Mutating a nanobody against a MoaD/ThiS family protein from Chloroflexota

The surface this nanobody covers is a sheet of strands carrying aromatic and aliphatic side chains, bordered by a short helix and the target's polar C-terminal tail. The target is a MoaD/ThiS family protein from Chloroflexota. All structures and binding changes here come from computer prediction rather than from experiments.

Target sequence: MKVSVEFYGQSRIISGTASIDLEIFEEPEISSNVLCRYLVEKLPALLDTVISCDTDMVLPSYMCNLNGYSFVGQNFKVSNGDTVLVIPSQSGG

Starting nanobody: EVQLVESGGGTVQPGGSLRLSCEVSGTDIDNGIAGWDRQAPGKQRELVATILDDGRKLYADSVKGRFAISRDKDKNTVYLEMNNLKPEDTAVYYCDVEYEDEDTGGLLDSWGQGTQVTVSS

Predicted starting complex, target first:
């Protein structure tokens, strides 16, 4: 399957890119944890800066949005053709 | 230097409408991410609406179809139009903006002090 991930705010600087395309063979759907593991493999700088090594989820300082339509939190499913937006969350402050 | 002033909060009945304003001074917010969060007493702060640097607008499911975020670059102001308000919308609403630090070129975030919205009969 093919999935795009777009980075916004500080995560764009940390990752060094505005987006990344992932091609994951033989999988019609994956969990957000699996997606996060693929992201860290491709972009090691995300580990413990955007994605938690303990939970394989984005840190509380970020939220995910699916296809520019739904905020899905840290636990969600991803299918072929999906775009995941990694967006700063103002949980502190 | 950079200052955000939220306004437009108040008390309204269920079904009512309010328009929140966030006037920003000290920087140009036209090309950055801006948004609104809210926090009710004893609850976690939650994202309400975000406008991305490419102009896309994203909303929490709980407010989708009722709230509209916008940005006026001439006034350097972010707005949140809230319609069909419900008691569950009662919270302090915070404006947040992202901007480029002129000295470092890095990204900075600022938040306002908040404006109270109360929806009660």
């Amino acid at each position: 399957m093919k999935v795009s991930v777009e980075f916004y705010g500080q995560s764009r600087i940390i990752s060094g890119t505005a987006s990344i395309d992932l091609e994951i063979f033989e999988e019609p759907e994956i969990s957000s944890n699996v997606l996060c593991r693929y992201l860290v493999e491709k972009l090691p700088a995300l580990l413990d800066t955007v994605i938690s090594c303990d939970t394989d989820m984005v840190l509380p300082s970020y939220m995910c949005n699916l296809n520019g339509y739904s905020f899905v939190g840290q636990n969600f499913k991803v299918s072929n053709g999906d775009t995941v937006l990694v967006i700063p969350s103002q949980s502190g402050g | 230097e950079v200052q955000l002033v939220e306004s437009g909060g108040g008390t309204v009945q269920p079904g009512g409408s309010l328009r929140l304003s966030c006037e920003v001074s000290g920087t140009d917010i036209d090309n950055g991410i801006a948004g609104w969060d809210r926090q009710a007493p004893g609850k976690q702060r939650e994202l309400v609406a975000t406008i991305l640097d490419d102009g896309r607008k994203l909303y929490a499911d709980s407010v989708k179809g009722r709230f509209a975020i916008s940005r006026d670059k001439d006034k350097n102001t972010v707005y949140l139009e809230m319609n069909n308000l419900k008691p569950e919308d009662t919270a302090v609403y915070y404006c947040d903006v992202e901007y480029e630090d002129e000295d470092t070129g890095g990204l900075l975030d600022s938040w306002g002090q908040g404006t109270q919205v109360t929806v009660s009969s």

Numbering runs sequentially along each chain, with no antibody scheme. At the start, the binder's I33 and L52 lie against the target's Y8, while its L47 and L58 cover the target's F71. The binder's D53 and R56 form salt bridges with the target's R12 and E6, respectively. Each candidate is made from the best design so far and compared with it.

The first candidate combines D28T in CDR1 with G106T in CDR3, and predicted binding is about the same. Neither position holds a steady contact with the target before or after. Elsewhere, the binder's R45 meets the target's S91 and its K64 loses packing against the target's Y69. Neither mutation is kept.

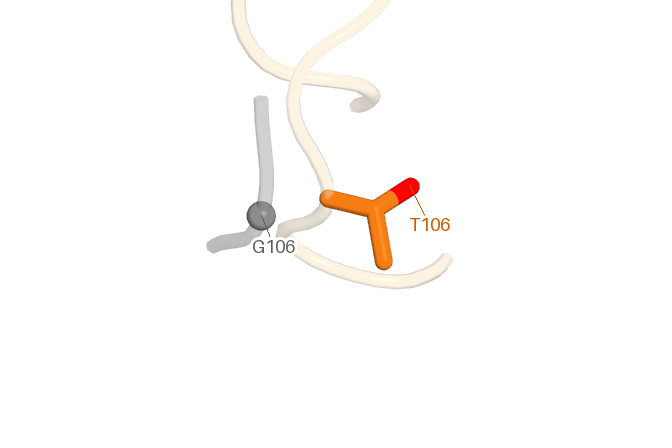
G106T has no target residue near enough to draw; in these close-ups, old side chains are gray, new ones orange and target residues blue. In every panel, a dashed line is a polar contact in that particular model; some don't hold up in repeat predictions, and the text doesn't count them.

L58T in CDR2 with L107Y in CDR3 gives a far poorer predicted binder, with no reliable placement on the target. L58 originally rests against the target's N65, G68 and F71, and L107 against its G9 and I13. Threonine is shorter and more polar than leucine, while tyrosine is bulkier, so either could spoil a close fit.

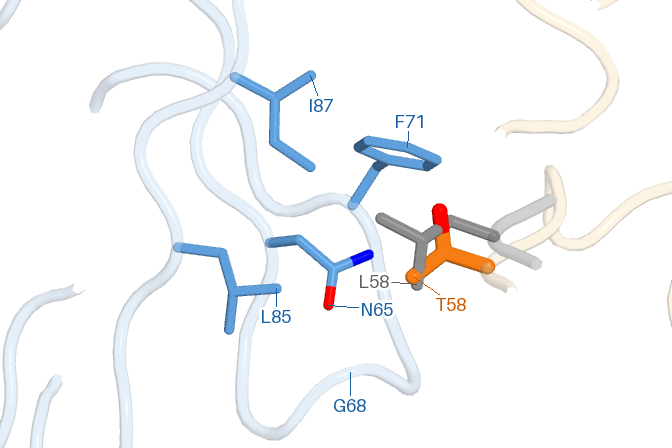
L58T with target residues N65, G68, F71, L85 and I87.

With I33K in CDR1 and R56D in CDR2, the design is again a much poorer predicted binder, and its docking is uncertain. Lysine brings a charge to where isoleucine meets the target's Y8 and P88. Aspartate replaces an arginine that pairs with the target's E6 and hydrogen bonds to Y8, so it would face a like charge. Both are plausible causes.

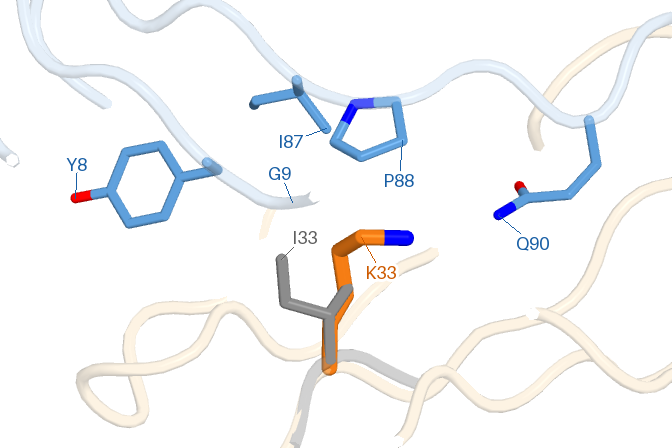
I33K, overlaid on the earlier pose, with target residues Y8, I87 and P88.

The CDR2 pair L52M and L58F also makes a far poorer predicted binder, one that finds no dependable binding position. Both replacements are hydrophobic, like the leucines that sit against the target's Y8 and F71. This suggests that shape matters as well as greasiness at one or both sites.

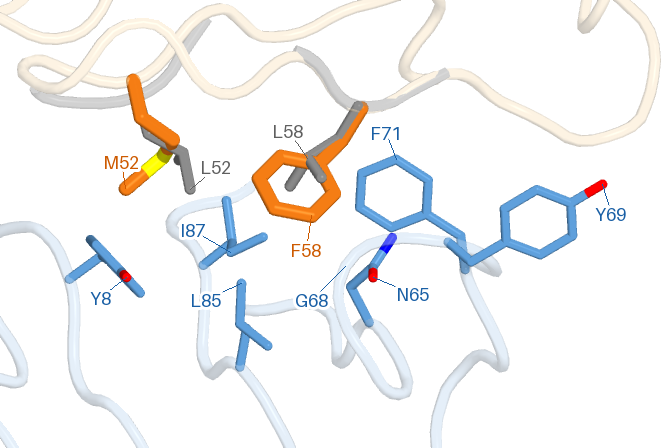
L52M and L58F, overlaid on the earlier pose, with target residues Y8, N65, G68 and F71.

Putting L52W and D54F into CDR2 yields a much poorer predicted binder. L52 lies against the target's Y8, which D54 only grazes. Two large rings may crowd that tyrosine, but the modelled complex is too uncertain to show what they touch.

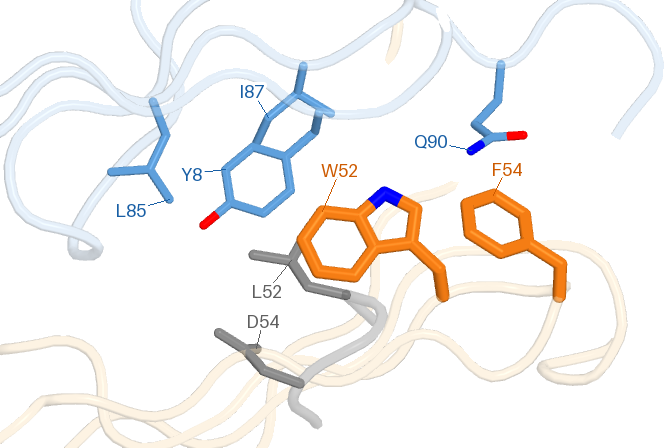
L52W and D54F with target residues Y8, L85 and I87.

G106T alone is neither a better nor a poorer predicted binder to any clear degree. Neither glycine nor threonine makes a lasting target contact at this CDR3 position, so the starting design remains the best so far.

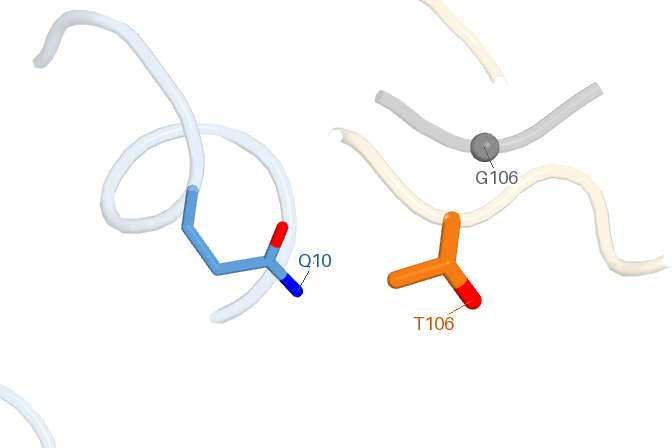
G106T with the target's Q10.

Next come L58Y in CDR2 and E98K in CDR3, producing a far poorer predicted binder without a trustworthy pose. Tyrosine needs more room than leucine against the target's N65, G68 and F71. Lysine reverses the charge of a residue that lightly brushes the target's G9, Q10 and P88. Either could be responsible.

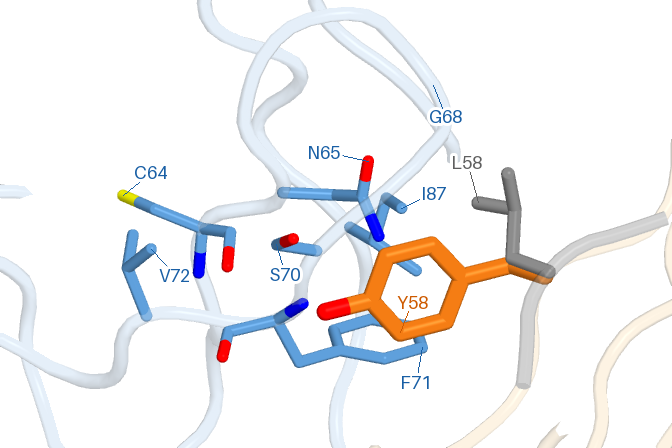
L58Y, overlaid on the earlier pose, with target residues N65, G68, F71 and I87.

L58W with the same E98K is likewise a much poorer predicted binder, with no settled orientation. Tryptophan asks for still more space beside the target's F71. Since both candidates carry the lysine, though, the rings at position 58 cannot be singled out.

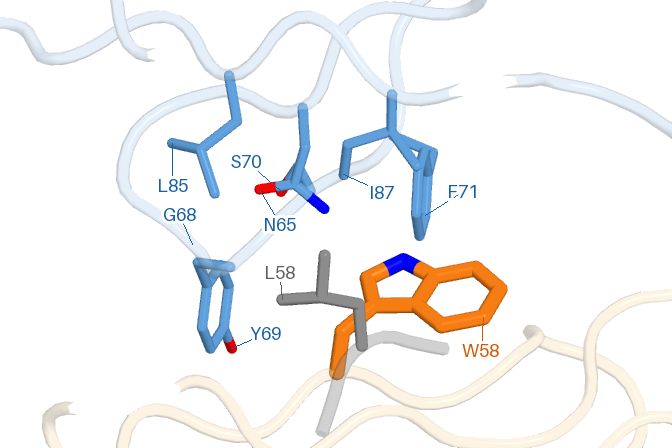
L58W with target residues N65, G68, F71 and I87.

D96E and D109M, both in CDR3, make a better predicted binder. D96 simply rests against the target's Q90, whereas the longer E96 lies against S89 and hydrogen bonds to it and to the backbone of Q90. D109 has no steady contact, while M109 reaches the target's P88, whose nonpolar ring suits methionine. The binder's T50 also gains contact with the target's F71. Either mutation could contribute, and both carry forward.

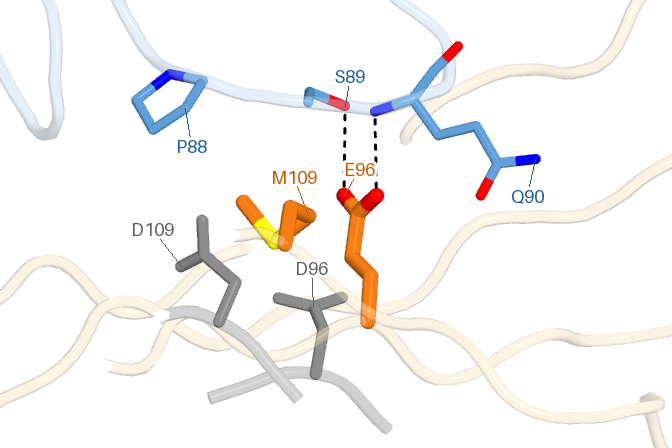
D96E and D109M with target residues P88, S89 and Q90.

Adding L52S in CDR2 and G106N in CDR3 gives a far poorer predicted binder that cannot be placed with confidence. In the best design so far, L52 touches both Y8 and I87 of the target, and a small polar serine would probably leave them poorly covered. G106 only skims the target's Q10, and the asparagine's share of the loss is unknown.

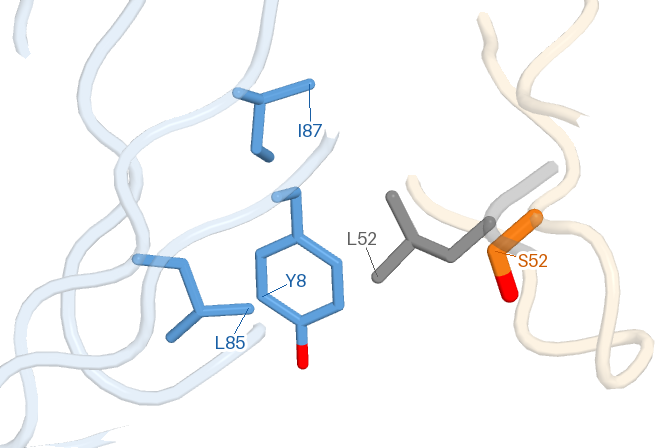
L52S, overlaid on the earlier pose, with target residues Y8, L85 and I87.

The candidate with R56G and Y59E in CDR2 is a much poorer predicted binder, and its pose is unresolved. Glycine cannot supply arginine's salt bridge to the target's E6 or its hydrogen bond to Y8. Glutamate adds a charge where Y59 makes glancing contact with the target's Y69 and F71. Losing the arginine's interactions is a likely cause, though it is not tested alone.

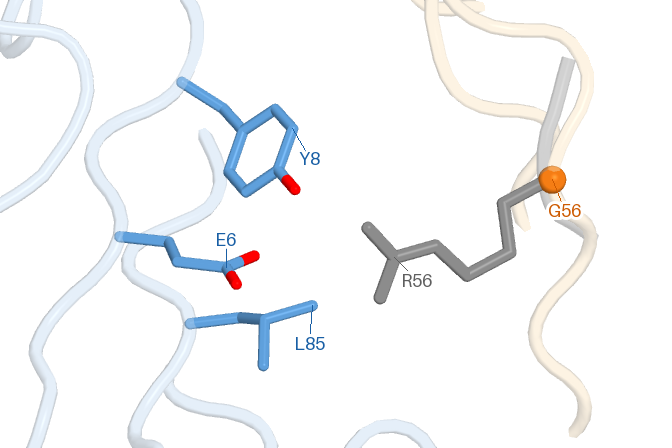
R56G, overlaid on the earlier pose, with target residues E6, Y8 and L85.

G106T returns, now alongside E96 and M109, and the result is a better predicted binder. Threonine settles against the target's Q10, which glycine hardly reaches. The same mutation changes little in the starting design, so the earlier CDR3 mutations may have positioned the loop to use it. T106 is kept.

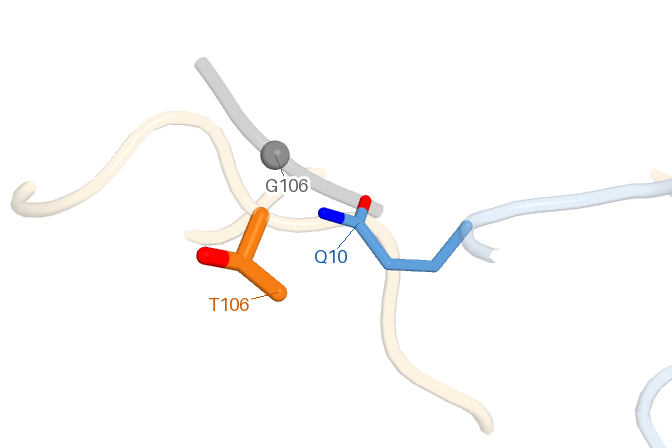
G106T with the target's Q10.

G32T in CDR1 and L108V in CDR3 together give a better predicted binder. Neither position has a steady target contact before or after, so the effect is probably indirect, perhaps through loop shape. The binder's E98 gains contact with the target's G9 and a hydrogen bond to the Q10 backbone, and its K64 lies against the target's Y69. Meanwhile, the binder's T106 loses its contact with Q10, and its L47 loses a backbone hydrogen bond to the target's S91. Both mutations carry forward.

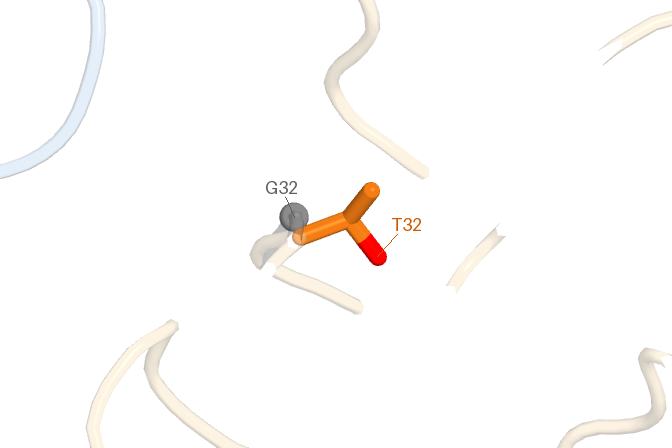
G32T, with no target residue near enough to draw.

E98H with L107Q, both in CDR3, makes a far poorer predicted binder. Histidine still touches the target's P88 but loses glutamate's contacts with G9 and the Q10 backbone. Glutamine keeps leucine's contacts with G9 and Q10 but lets go of I13, a hydrophobic partner better suited to leucine. The binder's hydrogen bonds from D37 and E96 to the target's S91 and S89 also disappear, as does its T50 contact with F71, suggesting a wider shift.

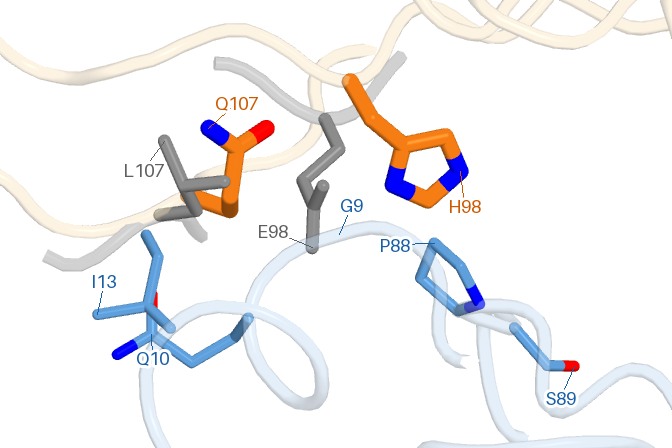
E98H and L107Q with target residues G9, Q10, I13 and P88.

Reverting CDR3 position 109 with M109D leaves a much poorer predicted binder. Methionine lies against the target's P88 and Q90. Aspartate keeps contact with Q90 and even hydrogen bonds to it, but leaves P88. The binder's D37, T50 and L52 also lose hold of the target's S91, F71 and I87, respectively. This single mutation shows that methionine matters here, probably because covering the proline helps seat the rest of the interface.

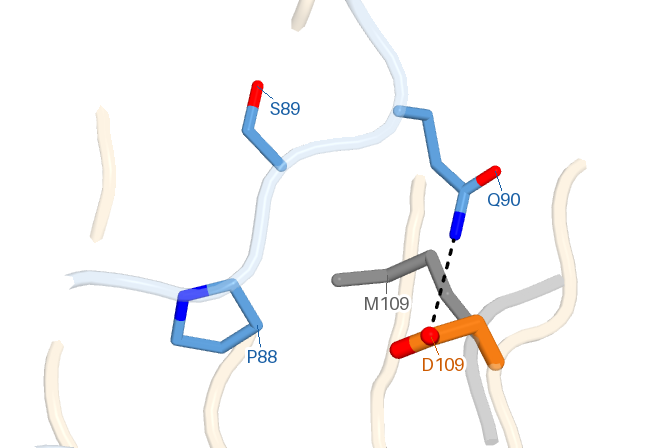
M109D with target residues P88, S89 and Q90.

I33Y alone, in CDR1, is a far poorer predicted binder. Tyrosine touches the target's Y8 and P88 just as isoleucine does, and the binder's E98 gains a hydrogen bond to the target's G9 backbone. However, the binder's D37, T50 and L52 lose the same contacts as with M109D. The larger ring probably wedges the surfaces slightly apart.

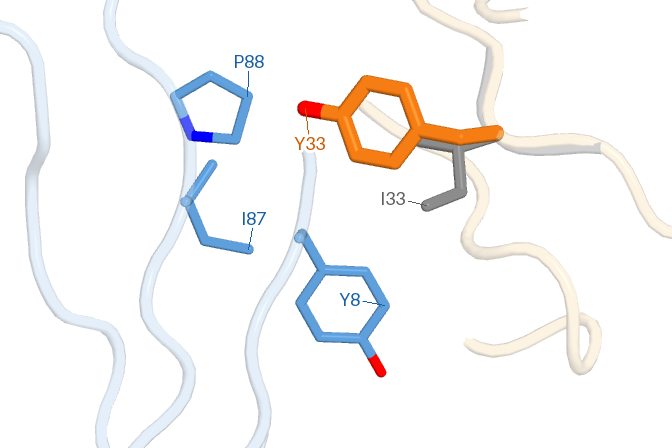
I33Y, with the old binder overlaid on the new pose, beside target residues Y8, I87 and P88.

The best design overall carries G32T, D96E, G106T, L108V and D109M. It is a far better predicted binder than the start, with a confidently modelled interface.

Final nanobody: EVQLVESGGGTVQPGGSLRLSCEVSGTDIDNTIAGWDRQAPGKQRELVATILDDGRKLYADSVKGRFAISRDKDKNTVYLEMNNLKPEDTAVYYCEVEYEDEDTGTLVMSWGQGTQVTVSS

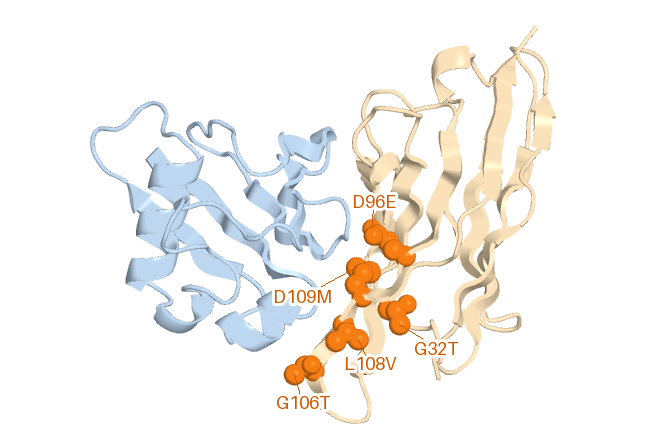
The final complex, with the target pale blue, the binder pale orange and the side chains that differ from the start as orange spheres.

For this target, the predictions favor closely fitting aliphatic side chains over its hydrophobic face. That means binder I33 against the target's Y8 and P88, L52 against Y8 and I87, L47 and L58 against F71, L107 against I13, and M109 against P88. Single mutations support positions 33 and 109 directly, while the evidence for the CDR leucines comes from pairs and L47 is untested.

Around the rim, the predictions favor matched polar partners: binder R56 for the target's E6, D53 for R12, E96 for S89 and the Q90 backbone, and E98 for the Q10 backbone. Threonine at binder position 106 helps only once E96 and M109 are present, and T32 with V108 helps without direct contact. The modelled results argue against aromatic rings at binder positions 33, 52 and 58, against polar or charged replacements for the hydrophobic contacts, and against removing or reversing the charges at 56 and 98.